The target is ornithine decarboxylase antizyme from Pristionchus pacificus.

Target sequence: MSSSIVLSNNNSNSNSMSMIGQSPPCCSDVPNTPASEEMTRMVKNVVASWEWVPLGKDKVGIIIPADQDHRQVHKSRFVDLLEFCDETMKVKEVIAVFGRADLTVAAGFPRTLRYVGFRVVAPENFPPTLDATTHFAMTYVV

Starting nanobody, numbered sequentially along the chain: QVQLVESGGGLVQAEGSLRLSCLVSGDVSSALLMGWYRQAPGKQREFVARIYALGEINYADSVRGRFTISKDNSKKTLYLQMGSLQPEDTAVYYCRLLSGTDYWGQGTQVTVSS

In silico complex, binder last:
Amino acid sequence: MSSSIVLSNNNSNSNSMSMIGQSPPCCSDVPNTPASEEMTRMVKNVVASWEWVPLGKDKVGIIIPADQDHRQVHKSRFVDLLEFCDETMKVKEVIAVFGRADLTVAAGFPRTLRYVGFRVVAPENFPPTLDATTHFAMTYVV
Amino acid sequence: QVQLVESGGGLVQAEGSLRLSCLVSGDVSSALLMGWYRQAPGKQREFVARIYALGEINYADSVRGRFTISKDNSKKTLYLQMGSLQPEDTAVYYCRLLSGTDYWGQGTQVTVSS
Repeated sequence: MSSSIVLSNNNSNSNSMSMIGQSPPCCSDVPNTPASEEMTRMVKNVVASWEWVPLGKDKVGIIIPADQDHRQVHKSRFVDLLEFCDETMKVKEVIAVFGRADLTVAAGFPRTLRYVGFRVVAPENFPPTLDATTHFAMTYVV
Repeated sequence: QVQLVESGGGLVQAEGSLRLSCLVSGDVSSALLMGWYRQAPGKQREFVARIYALGEINYADSVRGRFTISKDNSKKTLYLQMGSLQPEDTAVYYCRLLSGTDYWGQGTQVTVSS
């Protein structure tokens, strides 16, 4: 039994609002699923400084430092991560996200991603939560 | 160009409450993730709570039901409301903002006495 997107009621009464009907639930807590916990572990196993974020219904982002050295990337683990995103997380796109500051597209890690099969995302095709003025993105369609 | 300043830490008795604030100088609209982490003496920094740009919130299992993360975009402030505090919650609490660049605050001490 797995629920993908479910608002959870916290069993907390941390001190405030015991009053009935006075305020809406304060947050949308989504319990960690086994898949999301494994996603985090797999991302950190590729490069410890990487992070993942949801970017839409069928999209996840991997946030990569602009100065990422390709020699520090565990390539077989990266391939395993992409397969996990497809087979278990059921996403359709894995988006590598960089800050534009100090990014070298032609010779830096983006070039390595092109050989893996990532393609540049044009600004007009950015997911709504990515700001094309501050981010550079490449997508891998699984 | 983004700076994070935590406040609201202090000494509190067990079962007490504190509200941490993280004031962001800079543009929060590009944030992909904002969150709270903590580090107790002699331990590694650990995840506490995060909120994604899409609105999804996650908590560490050790704080679920006791802590609440929230943000106020008009005040450029991230909050952590901590309730039912226990001595094990004693740590330096750090605010984080990830926008491509990974920004961390200086930390604020929370000490929970029995």

All structures and binding outcomes here come from computation rather than experiment.

## Trial 1: E56D/L98R

Problem: The starting design is the baseline. Its E56 (CDR2) grazes target P54, and its L98 (CDR3) rests against target E51 and I63. Which better describes the E56D/L98R variant: a stronger predicted binder than the baseline, or a weaker one?

Solution: A much weaker one, with no reliable pose. Arginine may fit poorly beside the hydrophobic target I63, even with an acid nearby, but either edit could be responsible.

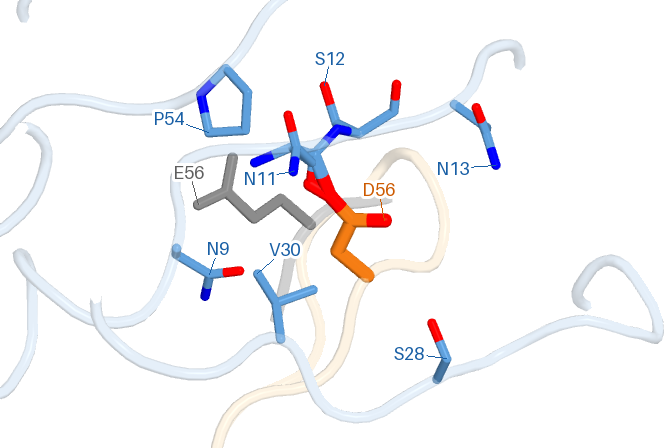
E56D near target S28, V30 and P54, with the old side chain gray, the new one orange and target residues blue. Each close-up shows one of several predicted models, with close polar atoms joined by dashes; the description keeps to bonds found in a majority of the models.

## Trial 2: A53V

Problem: Binder A53 (CDR2) sits against target T129. Is the A53V variant predicted to bind more strongly than the baseline?

Solution: Yes, far more strongly, and it becomes the baseline. Valine keeps the T129 contact while the pose shifts, bringing binder S30 against target T134 and binder L32 against target V53. A slightly larger hydrophobic side chain probably fills this spot better and helps seat CDR1.

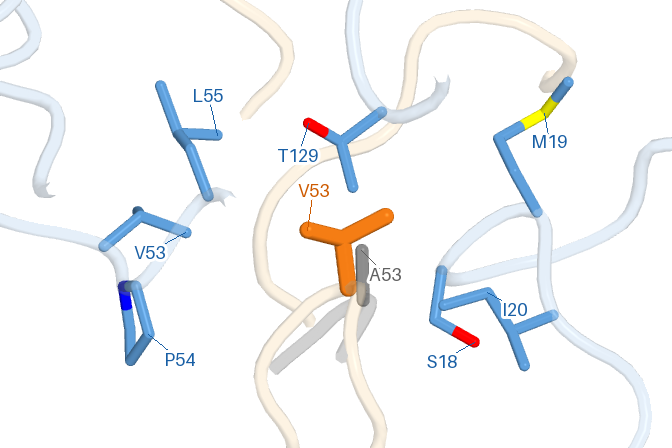
A53V near target V53, L55 and T129, with the old binder laid onto the new pose.

## Trial 3: N58E

Problem: Binder N58 (CDR2) lies against target N32. Up, down, or flat: predicted binding after N58E?

Solution: Down. Glutamate keeps that contact and hydrogen-bonds to target S36, while binder R50 gains a salt bridge to target E51. These gains do not explain the decline, though added negative charge may be unwelcome near acids such as target E37.

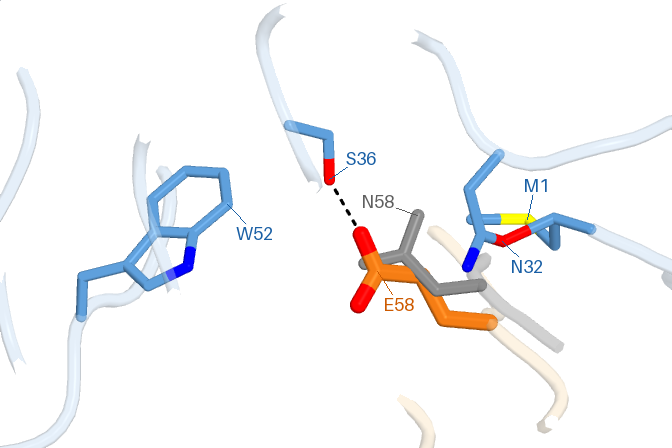
N58E near target N32, S36 and W52.

## Trial 4: S30N/T101H

Problem: Binder S30 (CDR1) contacts target D131 and T134, while binder T101 (CDR3) only brushes target G99. Does S30N/T101H make the binder less effective in the prediction?

Solution: Yes, less effective. The asparagine keeps D131 but loses T134, and the histidine merely grazes target A101. Binder G100 gains a backbone hydrogen bond to target H135. Serine may fit this loop better, but the two edits cannot be separated.

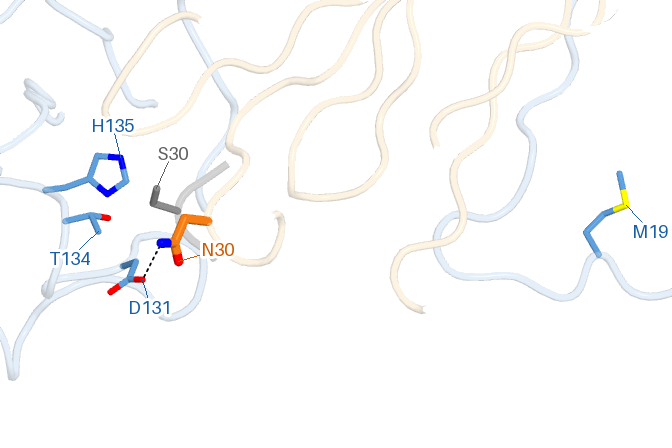
S30N near target D131, T134 and H135.

## Trial 5: A31G

Problem: Binder A31 (CDR1) has no consistent contact with the target. Good or bad for predicted binding: A31G?

Solution: Bad. Glycine makes no steady contact either, but its neighbors slip: binder S30 leaves target D131 and T134, and binder L32 leaves target I63. Binder L33 does reach target E51. Glycine's flexibility may loosen a loop that positions other contacts.

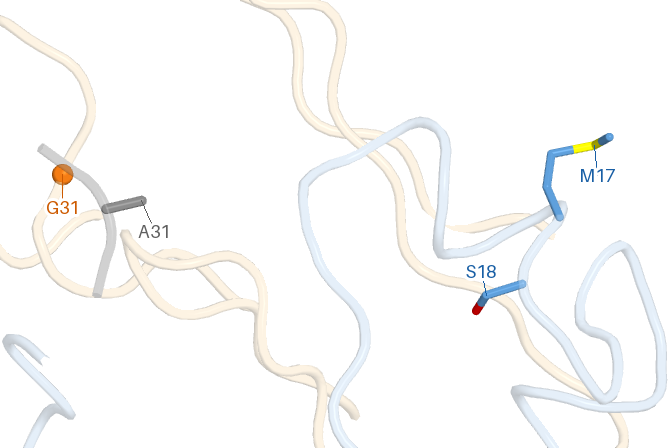
A31G near target M17 and S18.

## Trial 6: L33S

Problem: Binder L33 (CDR1) lightly touches the target strand at E51, W52 and V53. Is the L33S variant better described as a stronger or a weaker predicted binder than the baseline?

Solution: A much weaker one. Serine has no lasting target contact, although binder R50 gains a salt bridge to target E51 as the pose shifts. Leucine's light contacts hardly account for so large a loss; its bulk may also support the surrounding binder loops.

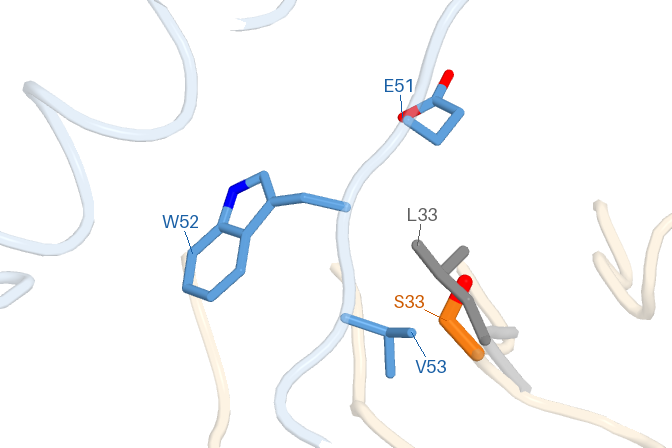
L33S near target E51, W52 and V53.

## Trial 7: L32A

Problem: Binder L32 (CDR1) nestles among target V53, I63, L130 and H135. Is the L32A variant a stronger predicted binder than the baseline?

Solution: No, far weaker. The binder adopts a different pose, in which the alanine only skims target L7. Leucine likely anchors the interface in this largely hydrophobic patch, which a methyl group is too small to fill.

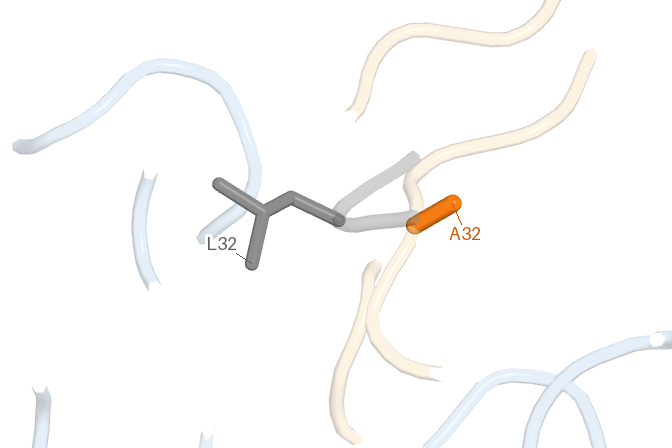
L32A, with the old binder laid onto the new pose and no target residue close enough to draw.

## Trial 8: S29Q/A31F

Problem: In CDR1, binder S29 grazes target N15 and D131, and binder A31 has no steady partner. Up, down, or flat: predicted binding after S29Q/A31F?

Solution: Sharply down. Glutamine takes over the target D131 and T134 contacts from binder S30, phenylalanine finds no partner, and binder L32 loses target V53. New contacts form at target D29 and V30. The added bulk may displace CDR1, though neither edit can be singled out.

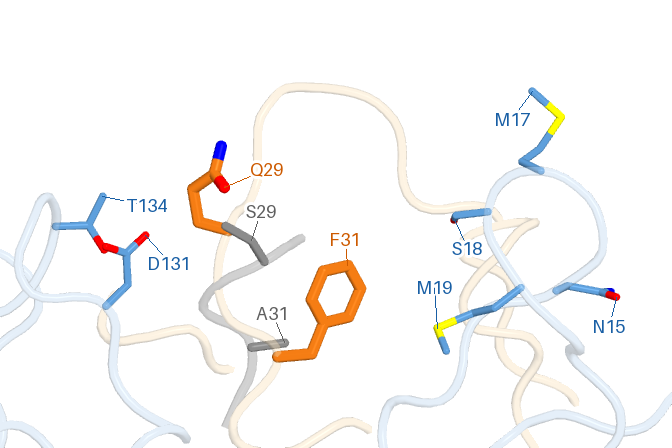
S29Q/A31F near target N15, M17, D131 and T134.

## Trial 9: A31G/Y59F

Problem: Binder A31 lacks a steady contact, while binder Y59 (CDR2) lies against target S28 and has a backbone hydrogen bond with target N32. Is A31G/Y59F predicted to make the binder less effective?

Solution: Yes, much less effective. Phenylalanine moves to target D29, and the bond to N32 disappears. Binder S30 again loses target D131 and T134, and binder L32 loses target V53. The drop exceeds that of A31G alone, suggesting that tyrosine's hydroxyl suits this polar loop.

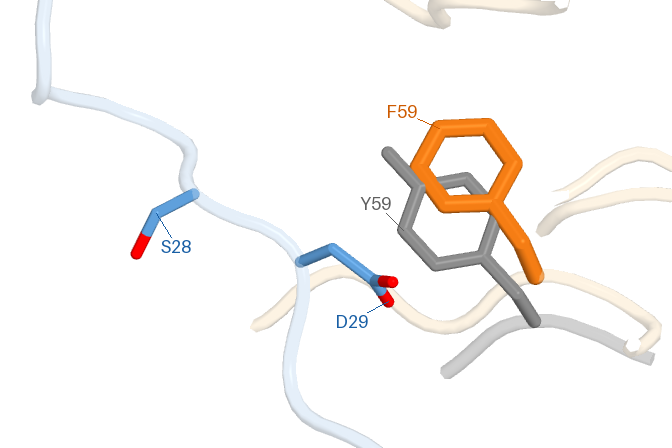
Y59F near target S28 and D29.

## Trial 10: V53P

Problem: Binder V53 (CDR2) presses against target T129. Good or bad for predicted binding: V53P?

Solution: Very bad. Proline still meets T129, but binder L32 loses target V53 and L130, and binder S30 loses target D131. Proline restricts the backbone and lacks an amide hydrogen, so it may reshape CDR2 and unseat the neighboring CDR1.

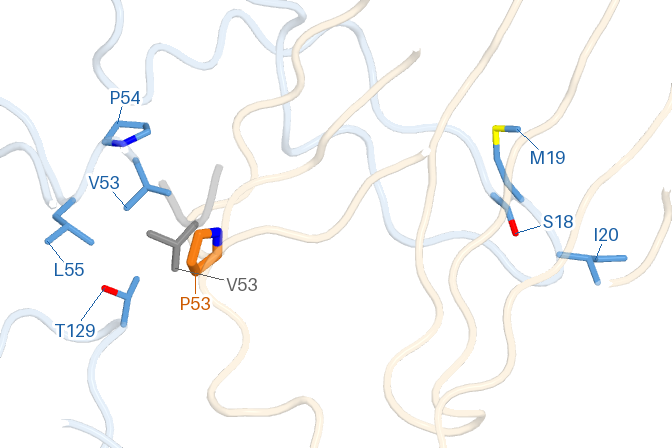
V53P near target V53, L55 and T129.

## Trial 11: R96I

Problem: Binder R96 (CDR3) lies against target E51 and forms a salt bridge with it. Which better describes the R96I variant: a stronger predicted binder than the baseline, or a weaker one?

Solution: A far weaker one, and the model cannot place it with confidence. Isoleucine has neither arginine's reach nor its positive charge, so losing the salt bridge is the likely cause.

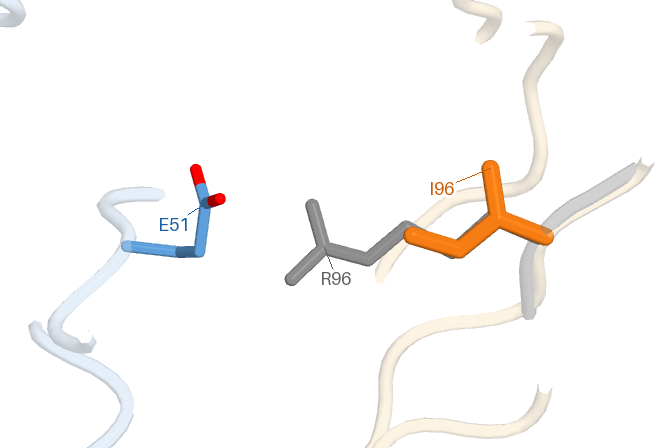
R96I near target E51, with the variant laid onto the earlier design's pose.

## Trial 12: L54N

Problem: Binder L54 (CDR2) spans target P54, L55, G56 and T129. Is the L54N variant predicted to bind more strongly than the baseline?

Solution: No, about equally, so the baseline stays. Asparagine retains only P54, and binder L32 loses target V53 and L130. However, binder E56, I57 and N58 engage target V30, the last two through hydrogen bonds to its backbone. These gains may offset the lost packing.

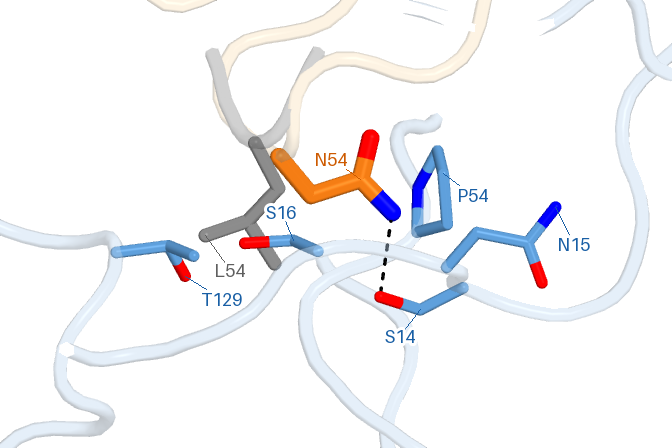
L54N near target N15, P54 and T129, with the old binder laid onto the new pose.

## Trial 13: S99T

Problem: Binder S99 (CDR3) has a backbone hydrogen bond with target H135. Up, down, or flat: predicted binding after S99T?

Solution: Flat, and the edit is not kept. Threonine preserves the bond, as expected for a backbone interaction. Elsewhere, binder L33 gains target E51, binder L32 loses target L130, and CDR2 rearranges along the target loop from S28 to N32. The changes appear to cancel.

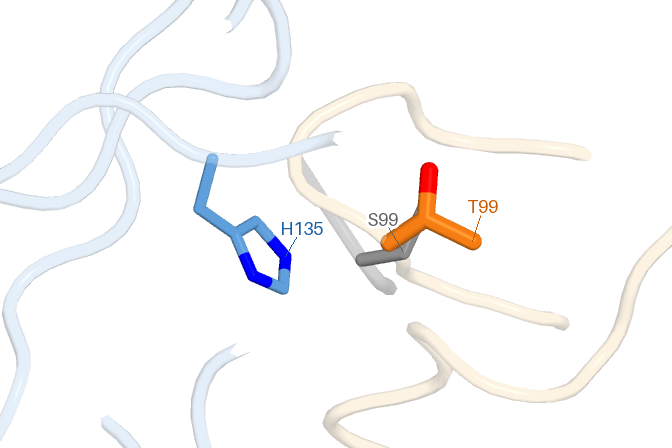
S99T beside target H135.

## Trial 14: V53I/S99L

Problem: Binder V53 contacts target T129, and binder S99 has its backbone bond with target H135. Does V53I/S99L leave the binder less effective in the prediction?

Solution: Yes, far less effective. Both contacts survive and binder S30 hydrogen-bonds to target D131, but binder L32 trades target V53 and L130 for V97. Extra bulk at either edited position may push that leucine out of its patch.

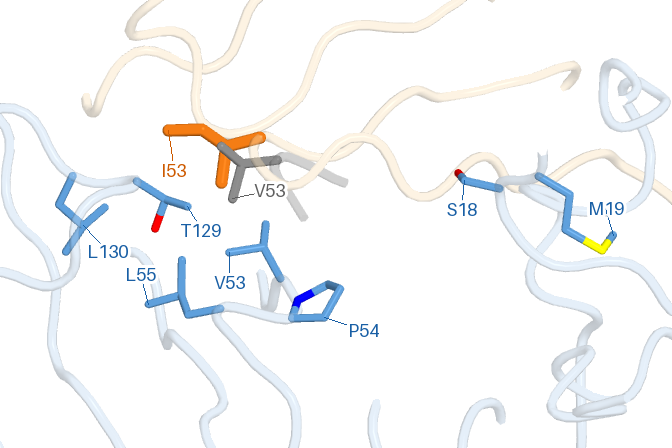
V53I near target V53, L55, T129 and L130.

## Trial 15: G55L

Problem: Binder G55 (CDR2) makes no lasting target contact. Good or bad for predicted binding: G55L?

Solution: Bad. Leucine reaches target N11 and C27, and binder I57 gains backbone bonds to target S28 and V30, while binder L32 loses target L130. A similar rearrangement is harmless with S99T, so these shifts do not explain the result. The CDR2 turn may need glycine's backbone freedom.

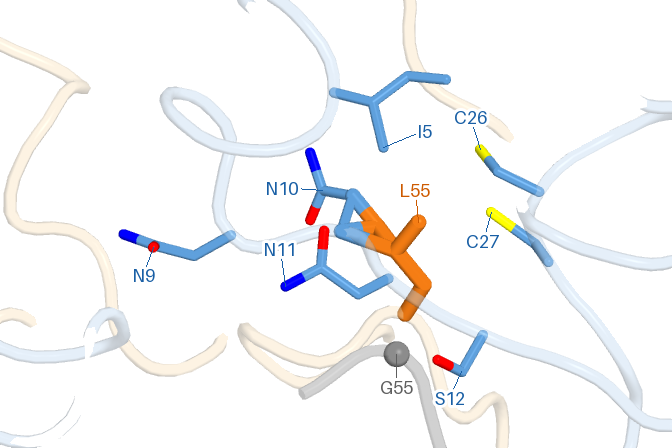
G55L near target N11, C26 and C27.

## Trial 16: Y52F/G100A

Problem: Binder Y52 (CDR2) rests on target V53 and P54, and binder G100 (CDR3) brushes target I63 and G99. Is the Y52F/G100A variant better described as a stronger or a weaker predicted binder than the baseline?

Solution: A stronger one, and both edits are kept. Phenylalanine extends its contact to target W52. Alanine fits against target G99, T134 and H135, with a backbone bond to H135. Binder R50 gains a hydrogen bond to target T40 and a salt bridge to target E51, while binder S30 loses target T134 and binder L32 loses target H135. Closer nonpolar packing at either edit could explain the gain.

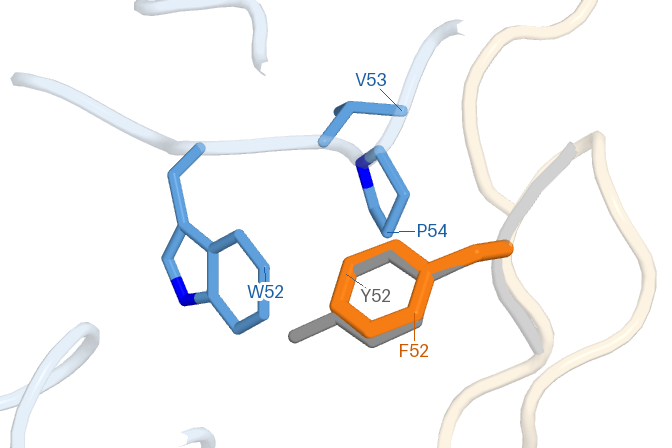
Y52F near target W52, V53 and P54.

## What the predictions favor

The best design carries Y52F/A53V/G100A. It has a confidently modelled interface and is predicted to bind far better than the start.

Final sequence: QVQLVESGGGLVQAEGSLRLSCLVSGDVSSALLMGWYRQAPGKQREFVARIFVLGEINYADSVRGRFTISKDNSKKTLYLQMGSLQPEDTAVYYCRLLSATDYWGQGTQVTVSS

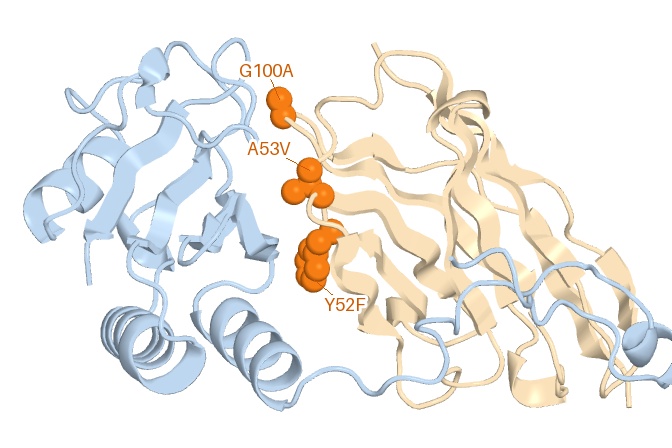
The final complex, with the target pale blue, the binder pale orange and side chains that differ from the start as orange spheres.

The predictions favor a well-fitted hydrophobic core with a positive charge beside it. Binder L32 fills the patch at target V53 and L130, L33 stays bulky, and L98 covers target I63. Binder R96 pairs with target E51, joined by R50, although the R50 bridge also appears in weaker designs. Valine is the best residue tried at binder position 53, against target T129. Phenylalanine at 52, along the target strand, and alanine at 100, by target H135, are favored as a pair.

Along the target's polar loop at S28 and N32, the predictions favor keeping binder N58 and Y59. Binder position 54 tolerates asparagine, and 99 tolerates threonine.

They argue against shrinking binder L32 or L33, removing the charge at 96, or placing glycine at 31, proline at 53, leucine at 55 or glutamate at 58. New peripheral contacts are no assurance of better predicted binding, especially when binder L32 slips from its patch.